# Editing a nanobody against a DUF2147 protein

The target is a DUF2147 domain-containing protein from Acidocella sp.

Target sequence: MRRNGYLALLFGALLFAPLTPAHATPSTVAASGQMMDEPPIGRWMTPDRDAVIQIAPCGTELCGQIVGMVLQPTDPVPRDWTGASLCGLTIIHAAAEREGDGRVLWRGSIINPHDGAAYHAQLTVGADHRLHLRGYVALPVFGLTQRWTAYNGPDATMDCRLSPTPRPMMTSASS

Starting nanobody, numbered sequentially along the chain: EVQLVESGGGVVQPGGSLRLSCVASRIILSKSYMAWYRQTPGNQRDWLATIFPGDLTTYADSVKGRFTVSRDNAKNTVYLQMNSLRPEDTALYYCRDYTYNYWGQGTLVTVSS

Structure prediction before any mutation:
Amino acid sequence: MRRNGYLALLFGALLFAPLTPAHATPSTVAASGQMMDEPPIGRWMTPDRDAVIQIAPCGTELCGQIVGMVLQPTDPVPRDWTGASLCGLTIIHAAAEREGDGRVLWRGSIINPHDGAAYHAQLTVGADHRLHLRGYVALPVFGLTQRWTAYNGPDATMDCRLSPTPRPMMTSASS
Amino acid sequence: EVQLVESGGGVVQPGGSLRLSCVASRIILSKSYMAWYRQTPGNQRDWLATIFPGDLTTYADSVKGRFTVSRDNAKNTVYLQMNSLRPEDTALYYCRDYTYNYWGQGTLVTVSS
């Protein structure tokens, strides 16, 4: 049985792979005031389209749980570093923190479920209606930013399986 | 089952004030994330303000300084105090609960001479 490589890619890409796209300058709508104050609550699809994470209140904080994984029909449900199922695993904890300029940022941690390592995380919702998640070890300037898209598709099964044929959002990708 | 009922909408002149209420049932308001949104015809709902457990509040830039969100836990009610109203504030206003993702039916605010 292979370890679930696409979940490894999801979390590896978050943390230390030098994902150096050519110096494309997306118009980072770093709208400094608007995007940071809306809570990042919702269901979010990861950039590799491998997983859906639900971010919701858990006490006074927000928690992100794995609620969906895109799996081939014969793939087993992946397990974390302790051997427990990834389905329902809480991988994000975040709290609102007031900045010196009065804005609110969502800061906390994200866990790599393959090895249990925790990294710092900053979460905002952008004007593009995407979750901007920046993961880092020491300082945010050395981190990597991912953009997760809102997930409005069907619920996963009780073991977090999502349909293996998601609707294409960008066609002509190779199979 | 959670229910959110907004009230207090109406017609007001520019520069006027209005207070909206959102009465919640079957949730513990002091432990809830609650928000106000508004919607104009043909557009998506715009986030306006959130009140968190405790005293923390956040506002969209378009309403900061003019609108204030608050709650009264004894009445299980969230309020939106709207001051210095402008014609562009005319909209259907919604209350939202983030824990269960419930929305109220909305209350209409019209700002016109």

All structures and effects described here come from a structure prediction model, not from measurement, and real binding may differ.

## 1. What does T99S do in CDR3?

Prediction: Computed binding stays about the same, and the starting sequence remains the working design.

The binder's Thr99 only grazes target Pro57, and serine does likewise. The methyl group that distinguishes threonine from serine seems to contribute little here.

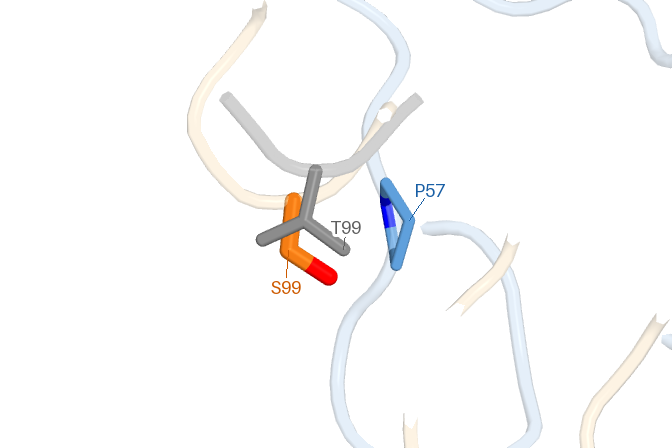
T99S beside target Pro57, with the old side chain in gray, the new one in orange and the target in blue. Throughout, dashed lines are the polar contacts of just the one model drawn; the text goes by what most predictions agree on, which may be fewer bonds.

## 2. How does Y33T + T58E affect binding?

Prediction: The pair is predicted to weaken binding and is dropped.

In CDR1, Tyr33 rests against target Pro57 and Leu62 and hydrogen-bonds to the backbone of Thr60. In CDR2, Thr58 contacts target Asp37 and Val104 and hydrogen-bonds to the Asp37 backbone. The variant cannot be placed reliably on the target. Losing the ring could hurt, as could bringing a negative charge near Asp37.

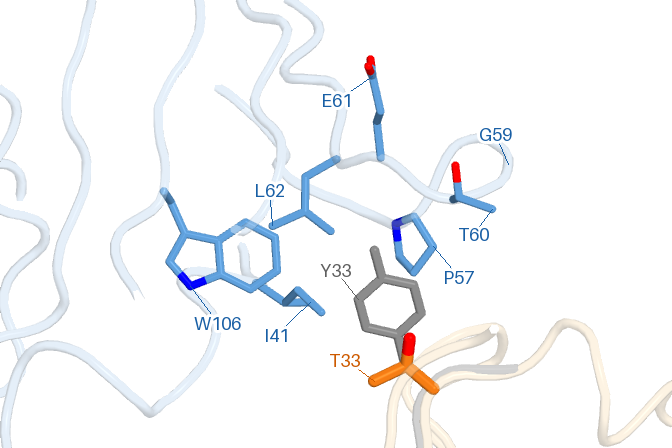
Y33T laid onto the earlier design's pose, near target Pro57, Thr60 and Leu62.

## 3. What happens with Y33H + T99S?

Prediction: Computed binding goes down, so neither edit is kept.

The model finds no convincing way to seat this variant. Because T99S alone made little difference, Y33H is the likelier cause. Histidine's smaller, more polar ring may cover target Pro57 and Leu62 less well than tyrosine's.

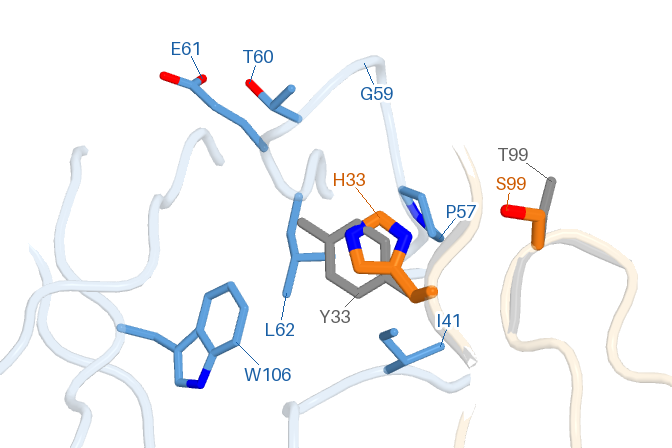
Y33H + T99S overlaid on the earlier pose, with target Ile41, Pro57, Thr60 and Leu62.

## 4. What comes of Y59F + Y98F?

Prediction: Predicted affinity falls, and the working design is unchanged.

Each edit removes a hydroxyl from the binder. Tyr59 in CDR2 only brushes target Asp37, while Tyr98 in CDR3 lies against target Pro39 and Ile41. The variant's position on the target is uncertain. At least one hydroxyl seems useful, but this pair cannot tell us which.

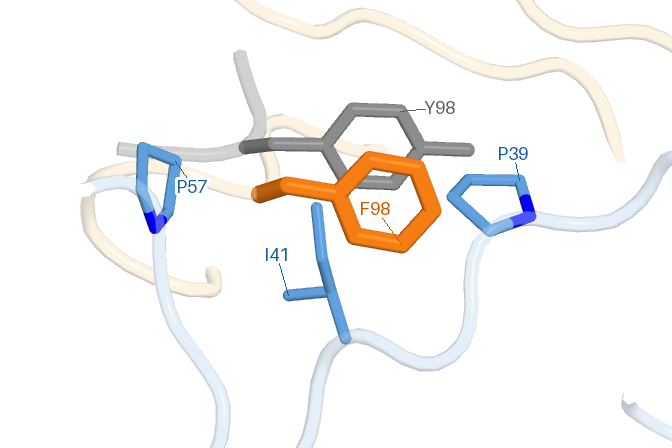
Y98F with target Pro39, Ile41 and Pro57.

## 5. How does Y33D fare in CDR1?

Prediction: Predicted affinity is lower, so the binder keeps Tyr33.

No dependable complex emerges with aspartate. A short, charged side chain is probably a poor substitute for a ring against the target's nonpolar Pro57 and Leu62, since burying a charge means stripping away its water.

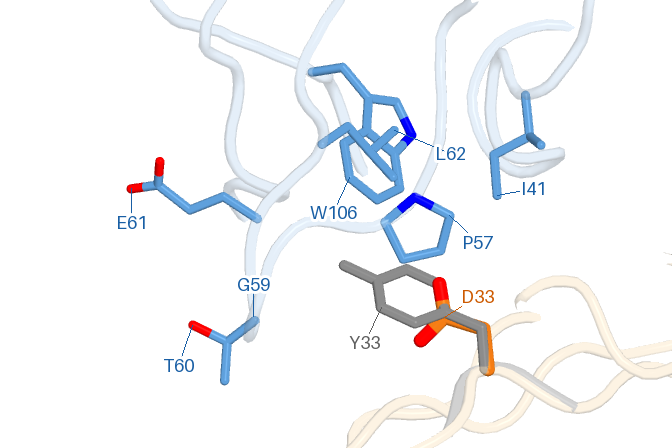
Y33D placed on the earlier pose, among target Pro57, Thr60, Glu61 and Leu62.

## 6. What does L56V + T58R do in CDR2?

Prediction: Computed binding goes down, and both edits are set aside.

The binder's Leu56 has only glancing contact with target Ala96 and Arg98, whereas Thr58 sits closely against target Asp37 and Val104. Arginine might look like a natural partner for Asp37, yet the variant settles into no clear binding mode. Its bulk may not fit, although the valine could also be responsible.

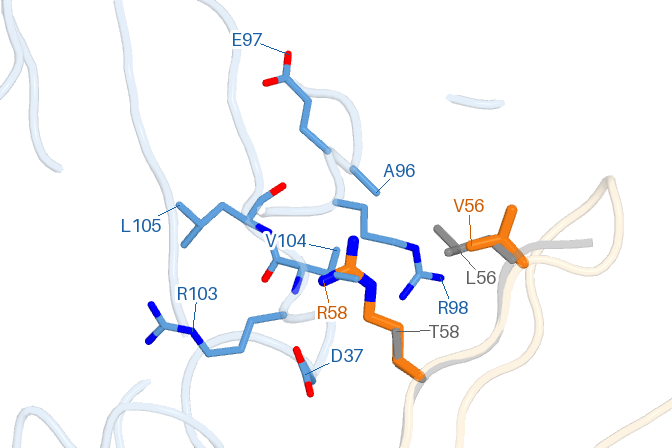
L56V + T58R laid onto the earlier pose, with target Asp37, Ala96, Arg98 and Val104.

## 7. What is the effect of T99N?

Prediction: Predicted affinity rises, and T99N joins the working design.

Where the binder's threonine only skimmed target Pro57, asparagine sits against it. The amide extends a little farther than threonine or serine can, which plausibly closes a small gap.

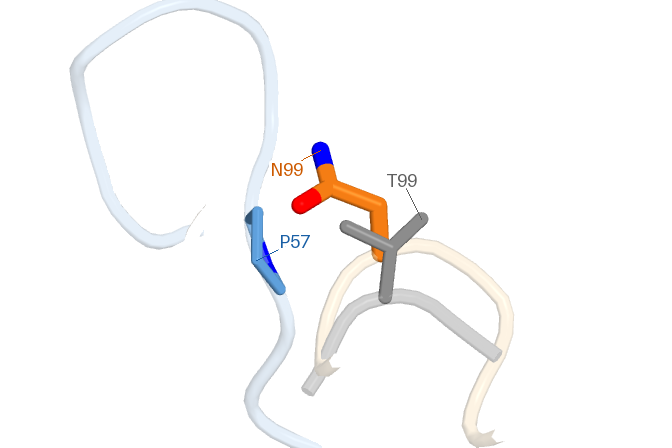
T99N next to target Pro57.

## 8. How does L56Q + T57D change things?

Prediction: Predicted affinity falls sharply, and the pair is discarded.

Before these CDR2 edits, the backbone of Thr57 hydrogen-bonds to target Arg98, and Leu56 lightly touches that arginine and target Ala96. Afterward, the model cannot position the binder with confidence. A backbone bond depends on the loop's shape, which either edit might disturb, and an acid near Arg98 is no guarantee of a salt bridge.

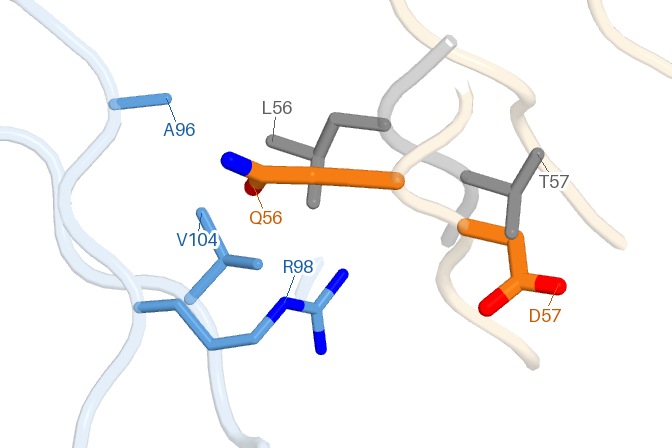
L56Q + T57D with target Ala96, Arg98 and Val104.

## 9. What happens with Y33F + D55G?

Prediction: Predicted affinity is much higher, and both edits are carried forward.

The binder's Phe33 gives up the hydrogen bond to target Thr60 but nestles against Pro57, Thr60, Leu62 and Trp106. This largely nonpolar patch may prefer a ring with no hydroxyl. In CDR2, position 55 makes no lasting target contact as either aspartate or glycine, but nearby Phe52 now meets target Ala96, and Leu56 leans on target Arg98. Glycine's flexibility might help that loop settle, so neither edit can take sole credit.

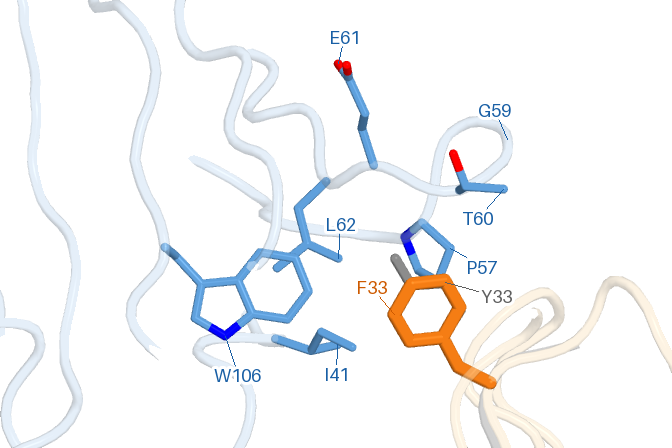
Y33F among target Pro57, Thr60, Leu62 and Trp106.

## 10. How does N99W fare in CDR3?

Prediction: This edit is predicted to weaken binding greatly, so Asn99 stays.

Asparagine fits against target Pro57, while the tryptophan variant yields no trustworthy arrangement. Aromatic rings often stack well on proline, but this site may lack room for one so large.

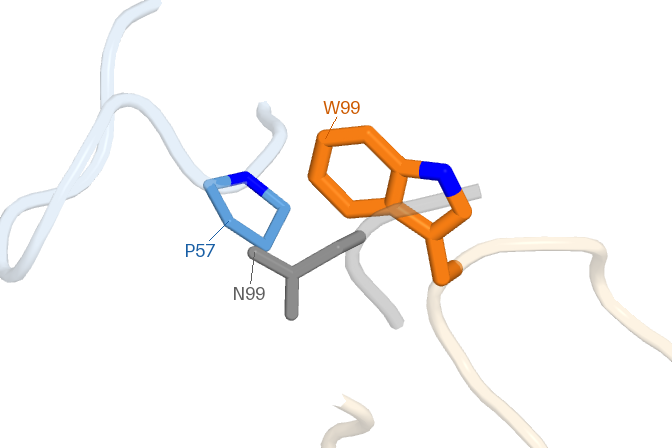
N99W beside target Pro57.

## 11. What comes of T58N + Y98L?

Prediction: Computed binding goes down steeply, and neither edit is adopted.

In the working design, Thr58 holds its hydrogen bond to the backbone of target Asp37, and Tyr98 now lies against target Ile41 and Pro57. The variant's contacts are too uncertain to read. Asparagine may upset the hydrogen-bond geometry, leucine may fail to replace a flat ring, or both.

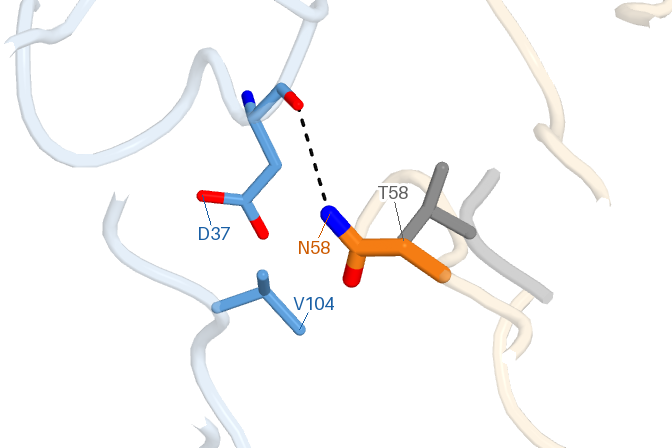
T58N with target Asp37 and Val104.

## 12. What does F52L do in CDR2?

Prediction: Computed binding goes up, and F52L enters the working design.

The binder's Phe52 touched target Pro39, Ala96 and Trp106, whereas leucine keeps only Trp106. The contacts alone do not explain the gain. Perhaps a smaller hydrophobic side chain lets the surrounding surfaces fit more comfortably.

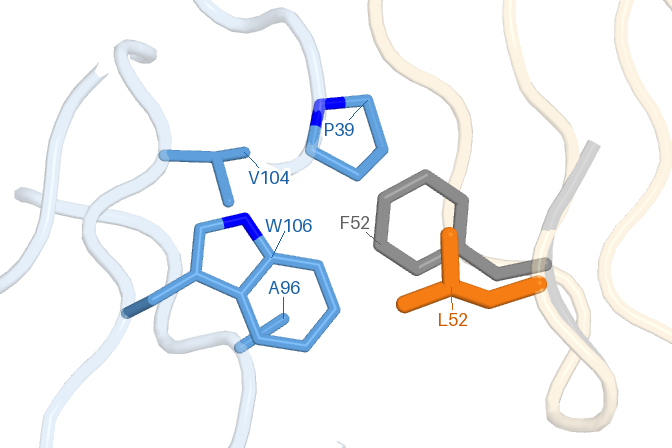
F52L among target Pro39, Ala96, Val104 and Trp106.

## 13. What does Y59F do on its own?

Prediction: Predicted affinity is essentially unchanged, and the working design retains Tyr59.

Either ring makes only marginal contact with target Asp37. The hydroxyl at this binder position appears dispensable.

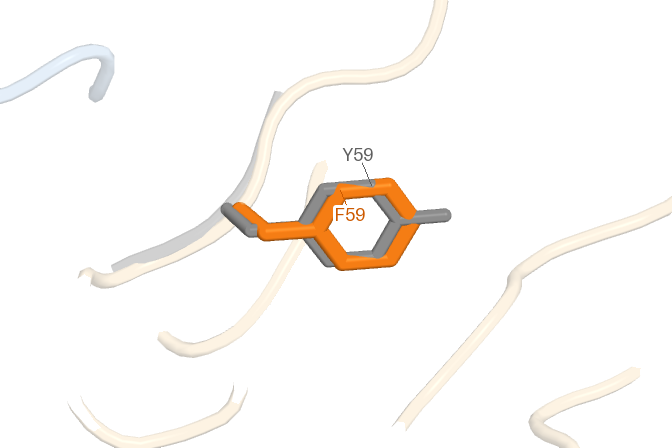
Y59F, with no target residue near enough to be drawn.

## 14. And what about Y59K?

Prediction: Predicted affinity is lower, so lysine is not kept.

Like tyrosine, lysine only grazes target Asp37, so the contacts offer no explanation. Since phenylalanine is tolerated, an aromatic ring here may help support the binder's own structure around CDR2.

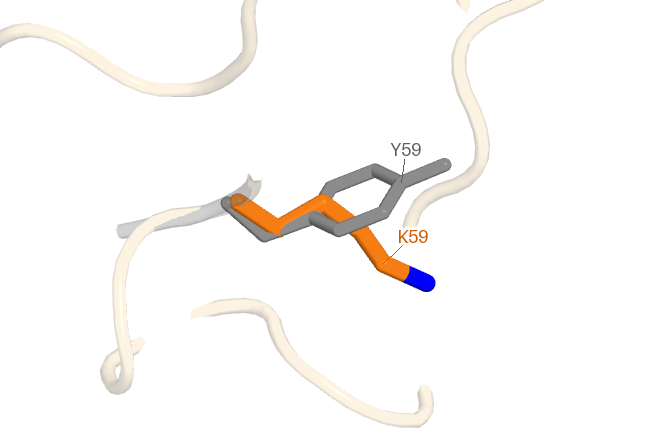
Y59K, with no target residue close enough to show.

## 15. How does Y98H affect binding?

Prediction: Computed binding holds about level, and Tyr98 stays in the working design.

Histidine lies against target Ile41 and Pro57, as tyrosine does. Elsewhere, the binder's Thr58 loses its hydrogen bond to the backbone of target Asp37, with no evident net cost. A smaller polar ring seems an adequate stand-in.

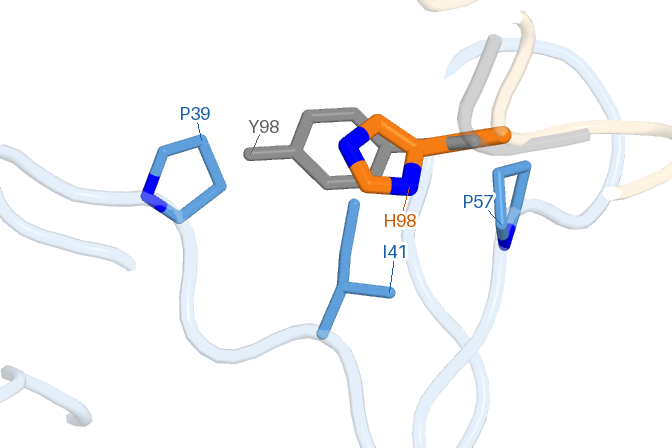
Y98H with target Pro39, Ile41 and Pro57.

## 16. What does Y98F do on its own?

Prediction: It is predicted to weaken binding and is left out.

Phenylalanine still meets target Ile41 and Pro57, so no lost contact accounts for the drop. Tyrosine and histidine both carry a polar group on a flat side chain, which may suit this spot. The result also suggests that Y98F was the costly edit in variant 4.

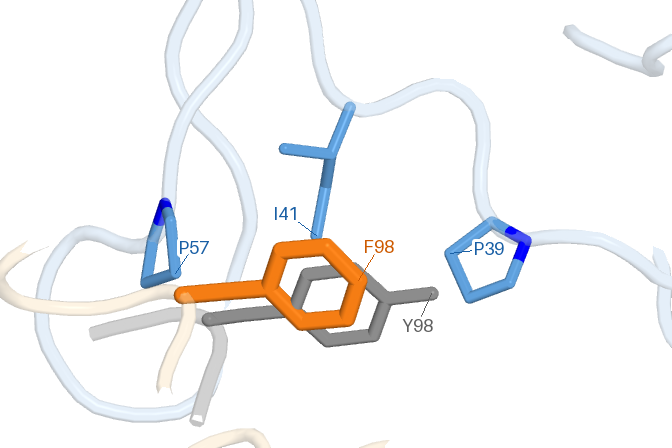
Y98F near target Pro39, Ile41 and Pro57.

## 17. What is the effect of F33L in CDR1?

Prediction: Predicted affinity falls a long way, and Phe33 remains.

The binder's phenylalanine spans target Pro57, Thr60, Glu61, Leu62 and Trp106, but leucine reaches just Ile41 and Pro57. In CDR2, Pro53 also loses contact with target Thr60, and Thr57 loses its backbone hydrogen bond to target Arg98. Hydrophobicity alone seems insufficient: the broad ring probably helps seat the neighboring loop too.

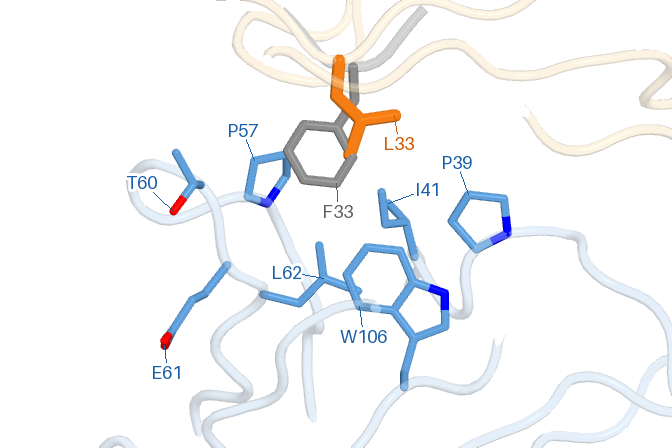
F33L among target Ile41, Pro57, Thr60, Leu62 and Trp106.

## 18. What happens with L56I + Y98V?

Prediction: Predicted affinity is far lower, and the working design stands.

The binder's Ile56 presses on target Ala96, where leucine only skimmed Ala96, Arg98 and Val104. Val98 keeps tyrosine's contacts with target Ile41 and Pro57, but the binder's Thr58 loses its hydrogen bond to target Asp37. That bond also vanished with Y98H at no clear cost, so it is unlikely to be the whole story. The missing ring or the more constrained isoleucine may contribute.

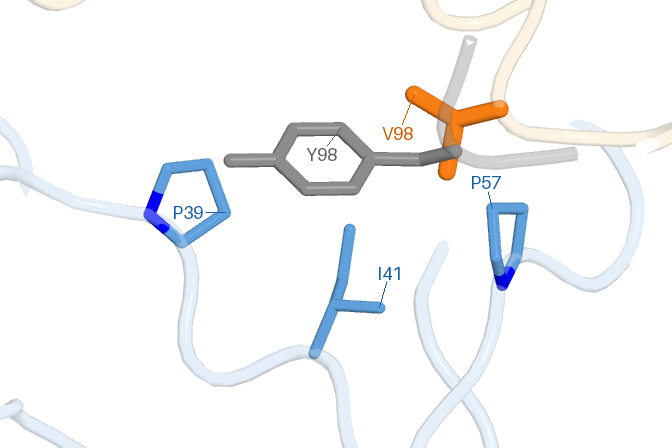
Y98V with target Pro39, Ile41 and Pro57.

## The resulting design

The best design is variant 12, which carries Y33F + F52L + D55G + T99N. Its predicted affinity is much higher than the starting nanobody's, and its interface is modelled with confidence.

Final sequence: EVQLVESGGGVVQPGGSLRLSCVASRIILSKSFMAWYRQTPGNQRDWLATILPGGLTTYADSVKGRFTVSRDNAKNTVYLQMNSLRPEDTALYYCRDYNYNYWGQGTLVTVSS

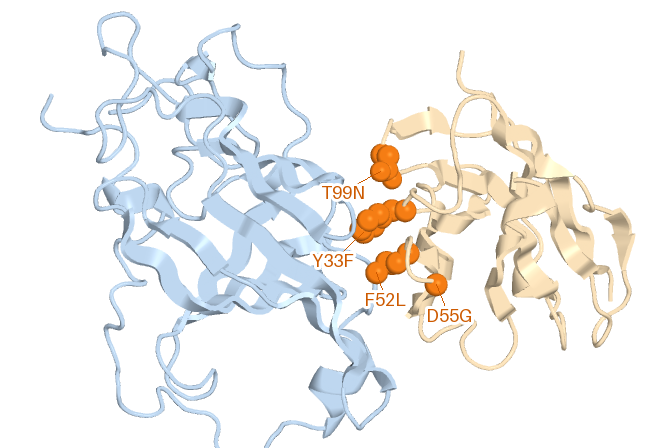
The whole final complex, with the target in pale blue, the binder in pale orange and the side chains that differ from the start as orange spheres.

## What this target wants from a binder

The predictions favor a broad aromatic ring at binder position 33, covering the target patch around Pro57, Leu62 and Trp106. Phenylalanine does best, though its gain came together with glycine at 55. On the binder's CDR2, leucine is preferred to phenylalanine at 52, against target Trp106. In CDR3, position 98 favors a ring with a polar group, tyrosine or histidine, against target Ile41 and Pro57, and position 99 favors asparagine beside that proline.

The rest of the modelled interface is inherited from the start. The binder's Thr57 backbone hydrogen-bonds to target Arg98, its Thr58 bonds to the backbone of target Asp37, and its Pro53 rests on target Thr60. Framework Trp47 covers target Asp37 through Pro39, with the binder's Thr50 also on Pro39. Framework Asp61 and Lys64 form salt bridges with target Arg103 and Asp37, respectively, although Lys64 also lies near the like charge of Arg103. Among these binder residues, only Thr57 and Thr58 were edited.

The predictions argue against aspartate or leucine at binder position 33, lysine at 59, phenylalanine at 98 and tryptophan at 99. They also favor leaving Leu56, Thr57 and Thr58 alone and avoiding aliphatic side chains at 98, although that evidence comes only from paired edits.